# Minibinder substitutions against a bacterial ASCH domain-containing protein

Target, a bacterial ASCH domain-containing protein: MILFKPQHVEKILRGEKTQTRRLGKKRWNVGAVHQAKTKLFGEPFARLRITGVRQEPLDEISEEDARREGYANSHEYLGAFRKINLAGAADAHRYWTQLVWVVDFELVKEAT

Starting design, a helical minibinder of 93 residues: HRFSAEELREYIKFIIYDSDDYIIILELKGERRAARRYRRRLERIRRKFKRAKPSDTRRLFRILRELAEFLYEVAKEAGQPTDDIEELLRILR

The site combines an exposed hydrophobic patch around target M1, L40 and F41, a basic loop spanning L23 to R27, and a helix-and-loop region that includes N85, L86 and Y95. The binder's helix 1 runs across all three, while its helix 4 lies against target K39 and F41.

All structures and outcomes here are computed predictions, with no experiment behind them. Each round modifies the running best and is compared with it.

## Round 1: I24→K

With I24→K in binder helix 1, predicted binding is essentially unchanged. The isoleucine rests against target G24, whereas the lysine only grazes G24 and Q98. Elsewhere, binder F14 gains a backbone hydrogen bond to target R27, and binder D20 forms a salt bridge with target K25. These gains may offset the looser packing, or position 24 may simply contribute little. The starting design remains the running best.

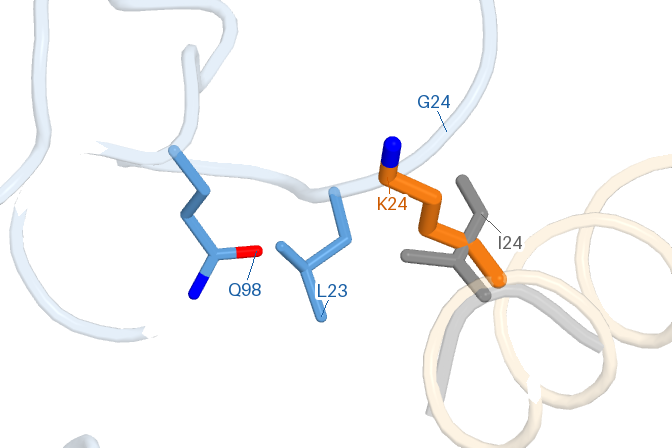
Binder I24→K near target L23, G24 and Q98, with the old side chain in gray, the new one in orange and target residues in blue. These views use one predicted model apiece and draw its polar contacts as dashes; the text follows the consensus of the predictions, so the two can differ.

## Round 2: L88→N

L88→N, in binder helix 4, is strongly favored by the calculation. Both leucine and asparagine lie against target F41, so the position keeps its partner. New salt bridges appear elsewhere, from binder D84 to target K39 and from binder D20 to target K25.

A compact polar side chain may let helix 4 settle where D84, one turn away, can reach the target's lysine. The D20 bridge is a less convincing explanation, since it also appears in round 1 with no net benefit. This design becomes the running best.

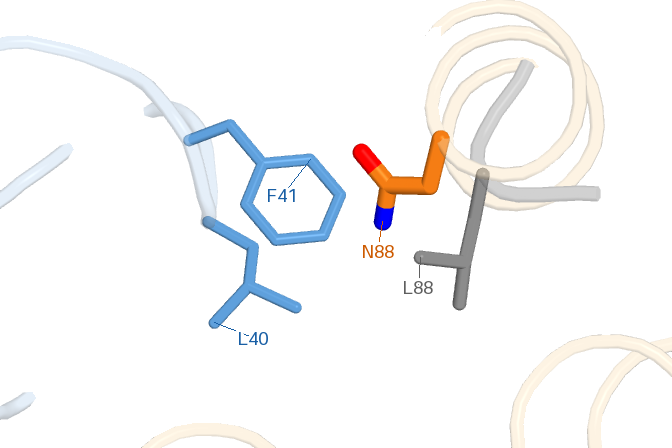
Binder L88→N beside target L40 and F41.

## Round 3: N88→S

Shortening the same residue with N88→S reduces predicted binding. Serine still touches target F41, and binder E87 now packs against target K39, but the salt bridge between binder D84 and that lysine is lost. Being small and polar is apparently not enough: serine may fill too little space to hold helix 4 as asparagine does. N88 stays.

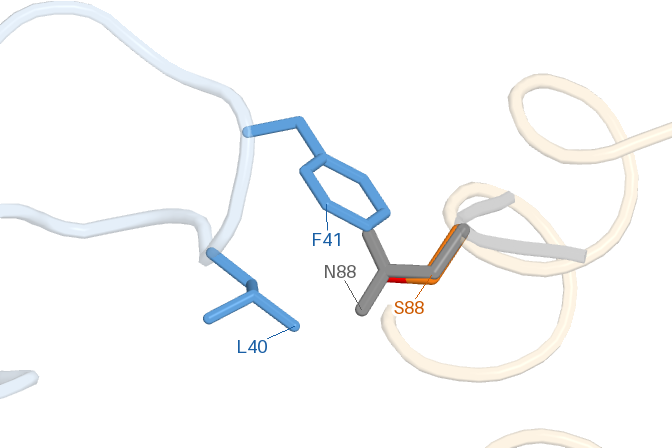
Binder N88→S with target L40 and F41.

## Round 4: E27→K

The charge reversal E27→K in binder helix 1 ranks about level with the running best. The glutamate only brushes target R94, and the lysine has no lasting contact with the target. Binder K29 picks up packing against target L86. Losing an acid near an arginine could be costly, but this pair is probably too loosely associated to matter. The substitution is not carried forward.

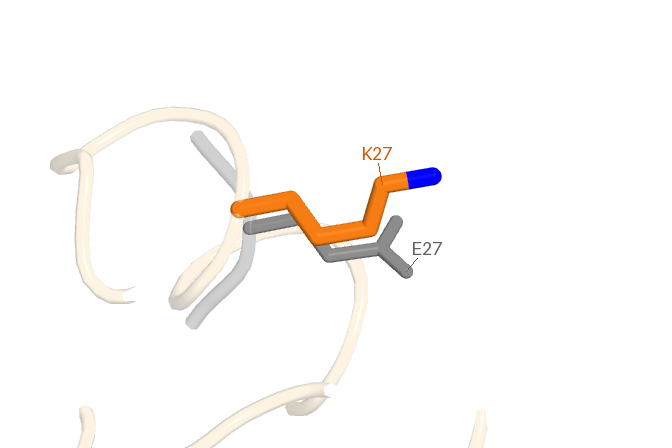
Binder E27→K, with no target residue close enough to be drawn.

## Round 5: F14→R

F14→R, also in helix 1, underperforms in silico. The phenylalanine packs against target M1, L3, R27 and L40 and makes a backbone hydrogen bond to R27. Arginine keeps M1, L3 and L40 but loses R27, and it brings a positive charge close to target R22.

Binder I24 gains contact with target L23, but the hold on the basic loop loosens. Binder Y17 and D20 both lose target K25, and binder D18 loses its salt bridge to target R27. Repulsion from this positive surface is a likely cause, and the running best keeps F14.

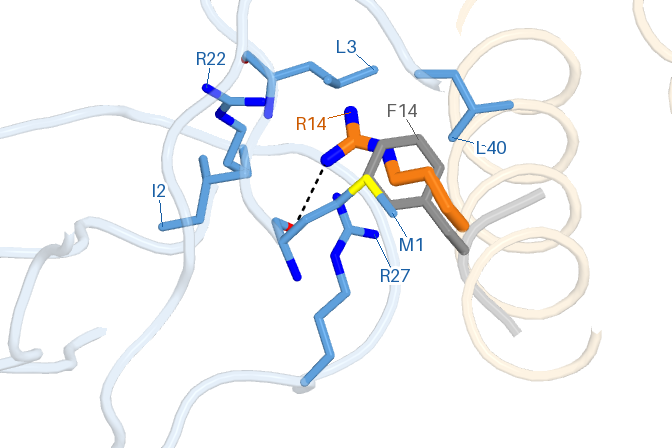
Binder F14→R among target M1, L3, R22, R27 and L40.

## Round 6: L92→D

Predicted binding falls sharply with L92→D, near the end of binder helix 4. Leucine lies against target F41, while aspartate makes no stable contact with the target. Helix 1 is affected too: binder F14 and D18 lose their packing and salt bridge with target R27, respectively, and binder D20 loses its bridge to target K25.

A short, charged side chain is a poor replacement for a hydrocarbon one beside an aromatic ring. The distant losses suggest that L92 also helps position the binder as a whole. L92 is retained.

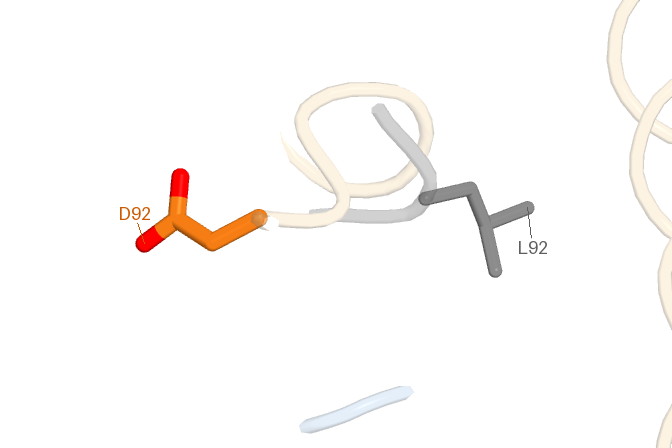
Binder L92→D, with the old binder laid onto the new pose and no target residue near enough to be drawn.

## Round 7: F3→V and Y11→W

Together, F3→V in the binder's N-terminal loop and Y11→W in helix 1 rank lower than the running best. F3 packs against target F41, and the shorter valine no longer holds that contact. Tryptophan touches the same target residues as tyrosine: M1, L40 and F41.

The missing ring at position 3 is the visible loss, but the bulkier tryptophan could also fit less well, and the round cannot separate the two. Neither substitution is kept.

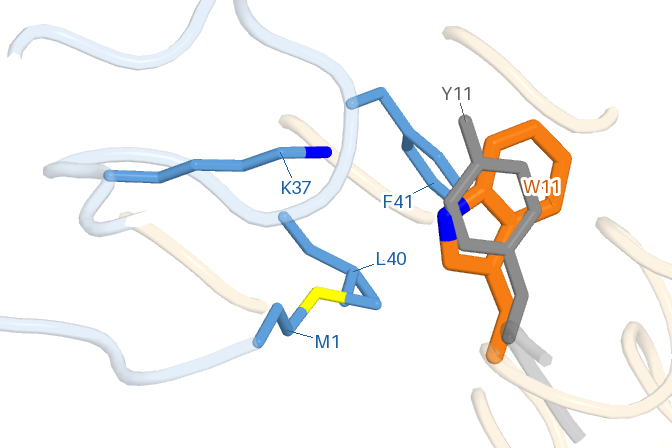
Binder Y11→W with target M1, K37, L40 and F41.

## Round 8: N88→K

The calculation disfavors N88→K. The long lysine reaches target L40 as well as F41, yet binder D84 loses its salt bridge to target K39, as it does with serine at position 88. The added positive charge may compete for D84 or repel the target's lysine. Touching more of the target does not necessarily improve a prediction, and N88 stays.

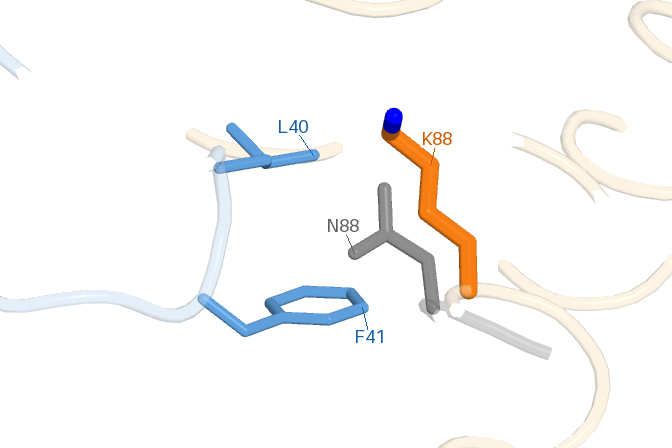
Binder N88→K next to target L40 and F41.

## Round 9: Q80→I

Q80→I, in the binder loop before helix 4, makes no clear difference in silico. Glutamine hydrogen-bonds to the backbone of target I84. Isoleucine has no polar side-chain group to do this and makes no persistent contact, while binder E87 gains packing against target K39. The hydrogen bond seems dispensable, perhaps because water can replace it at the edge of the interface. The running best is unchanged.

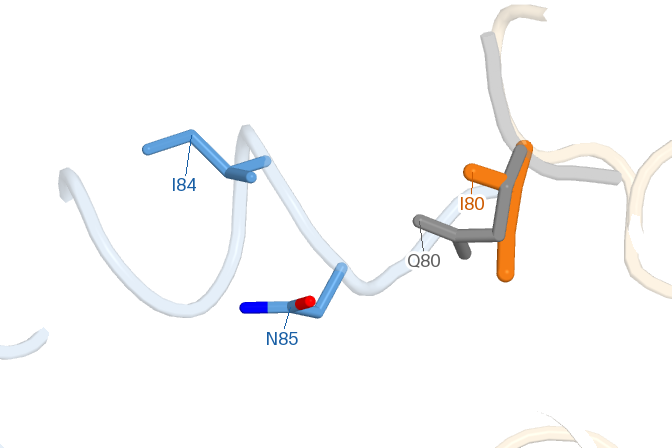
Binder Q80→I near target I84 and N85.

## Round 10: E27→Y

With E27→Y, the design ranks lower. Tyrosine, like glutamate, only skims target R94. The losses lie farther along helix 1, where binder Y17 and D20 part from target K25 and binder D18 loses its salt bridge to target R27.

The local contacts do not explain this. Lysine is tolerated at the same position, so loss of the negative charge alone is an unlikely cause. E27 stays.

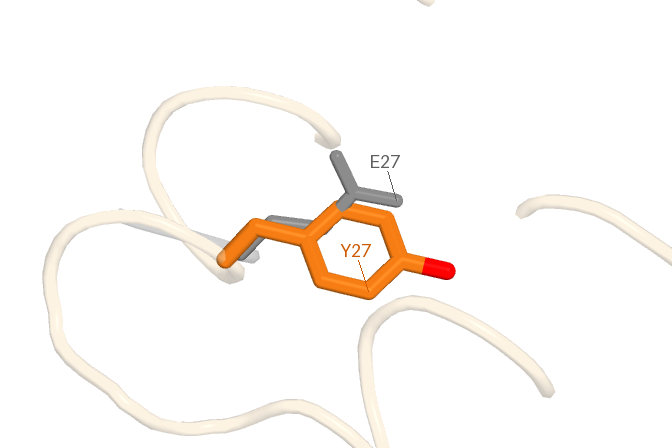
Binder E27→Y, with no target residue within drawing range.

## Round 11: D18→E and N88→D

Pairing D18→E in helix 1 with N88→D in helix 4 leaves predicted binding about where it was. The longer acid at position 18 keeps the salt bridge to target R27. Aspartate at 88, close to asparagine in size and shape, touches target L40 as well as F41, and binder E87 gains packing against target K39. Meanwhile, binder F14 loses its packing on target R27, and binder Y17 and D20 lose target K25.

Both substitutions may be neutral, or their effects may cancel. Neither is carried forward.

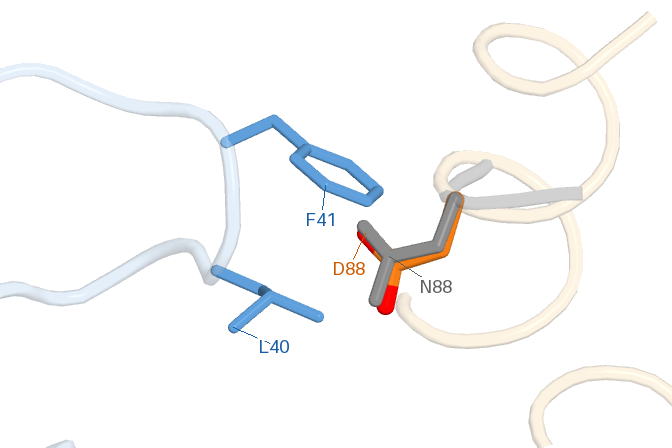
Binder N88→D alongside target L40 and F41.

## Round 12: I15→M

The calculation has no real preference for or against I15→M in helix 1. Both side chains pack against target L40, and no other contact changes. This spot seems to accept either a branched or a flexible hydrophobic residue of similar size. The running best keeps I15.

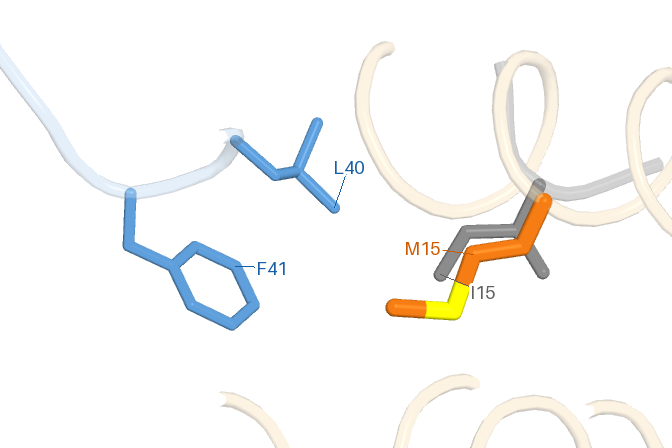
Binder I15→M with target L40 and F41.

## Round 13: L28→V

L28→V, toward the end of helix 1, is disfavored by the calculation. Valine touches target Y95 and Q98 just as leucine does, and binder Q80 gains packing against target N85, so the contacts reveal no obvious loss. The shorter side chain may fill the space less fully, and its branching next to the backbone suits a helix less well. L28 is retained.

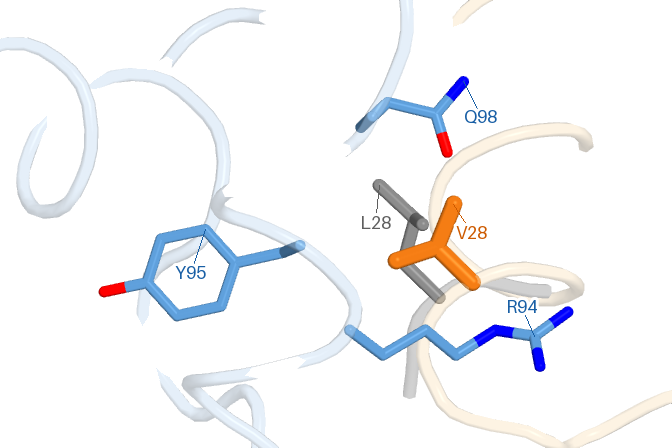
Binder L28→V facing target R94, Y95 and Q98.

## Round 14: Y11→E and N88→E

The combination of Y11→E and N88→E underperforms by a wide margin in silico. In the running best, Y11 covers target M1, L40 and F41, and N88 also meets F41. With both replaced, the binder cannot be placed reliably on the target, so no new contacts can be described.

Removing an aromatic ring and bringing two acids to a hydrophobic patch plausibly disrupts the interface, though neither substitution can be blamed alone. Both are dropped.

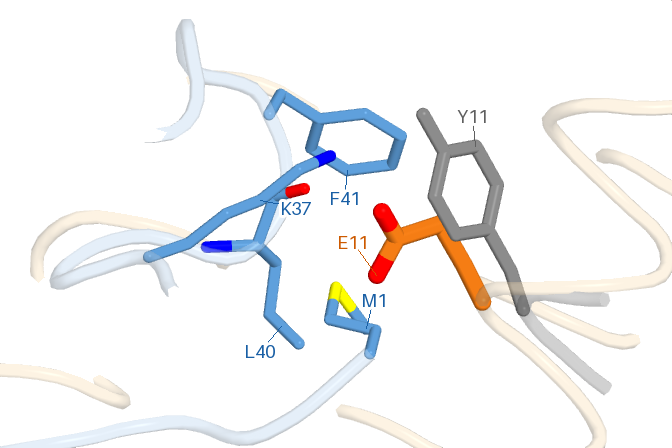
Binder Y11→E with target M1, K37, L40 and F41.

## Round 15: D21→A

D21→A in helix 1 improves predicted binding. The aspartate packs against target L23 and forms a salt bridge with target R27. Alanine gives up the bridge and keeps the packing.

The contacts alone do not account for the gain. A methyl group may suit the target's leucine better than a carboxylate does, and alanine is a better helix former. Binder D18 is also available to pair with target R27, which may make a second acid redundant. This design becomes the running best.

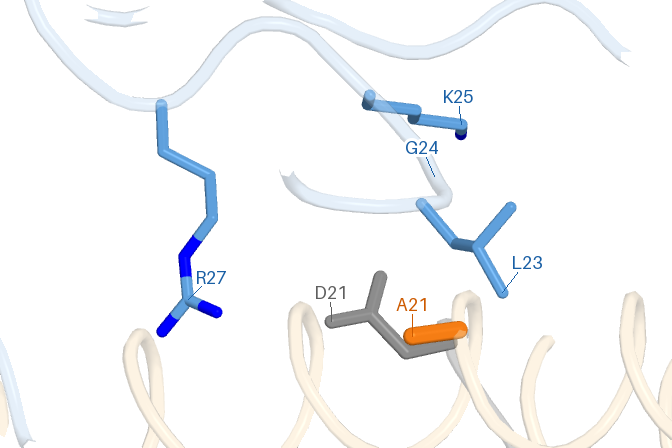
Binder D21→A beside target L23, G24, K25 and R27.

## Round 16: F14→T and L28→M

A design carrying F14→T and L28→M, both in helix 1, outperforms the running best in silico. Position 14 shrinks from a ring touching target M1, L3, R27 and L40 to a threonine touching only L40. At position 28, methionine keeps target L86, Y95 and Q98, gives up R94, and newly reaches L23 and F81. Binder L64 in helix 3 gains contact with target F41, while binder D20 stops packing against target K25.

The flexible methionine may fit the hydrophobic recess better, and the smaller threonine may let the binder settle closer. Neither is tested alone, so the credit belongs to the pair. Both are carried forward.

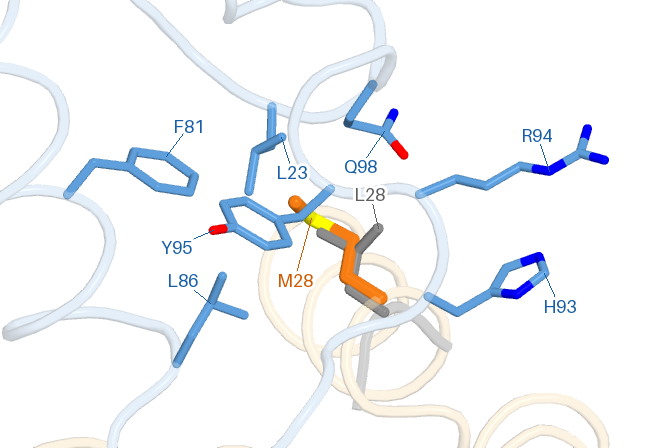
Binder L28→M among target L23, F81, L86, R94, Y95 and Q98.

## The best design

The design from round 16 is the best overall, carrying F14→T, D21→A, L28→M and L88→N. It ranks far higher than the starting design, and its interface is predicted with confidence.

Final sequence: HRFSAEELREYIKTIIYDSDAYIIILEMKGERRAARRYRRRLERIRRKFKRAKPSDTRRLFRILRELAEFLYEVAKEAGQPTDDIEENLRILR

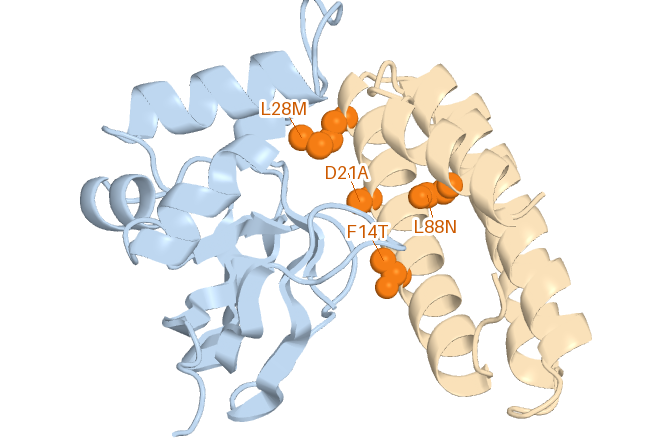
The whole final complex, with the target in pale blue, the binder in pale orange and the side chains that differ from the start as orange spheres.

## What this target wants from a binder

The predictions favor hydrophobic cover for target L40 and F41, supplied by binder F3, Y11, I15, L64, I91 and L92. Aspartate at 92 is strongly disfavored, as are glutamates placed together at 11 and 88. Position 88 does best with asparagine, which accompanies a salt bridge from binder D84 to target K39. Leucine, serine and lysine rank lower there, while aspartate appears tolerable, at least alongside D18→E.

Around target L23, F81, L86 and Y95, the predictions favor alanine at binder position 21 and a long hydrophobic side chain at 28. Valine at 28 is disfavored, and methionine paired with threonine at 14 gives the best result.

Near the target's basic loop, the favored design keeps an acid at binder position 18 for target R27 and avoids arginine at 14. Extra salt bridges are not reliably rewarded. Binder positions 24, 27 and 80 accept some substitutions with little predicted effect, although tyrosine at 27 is best avoided.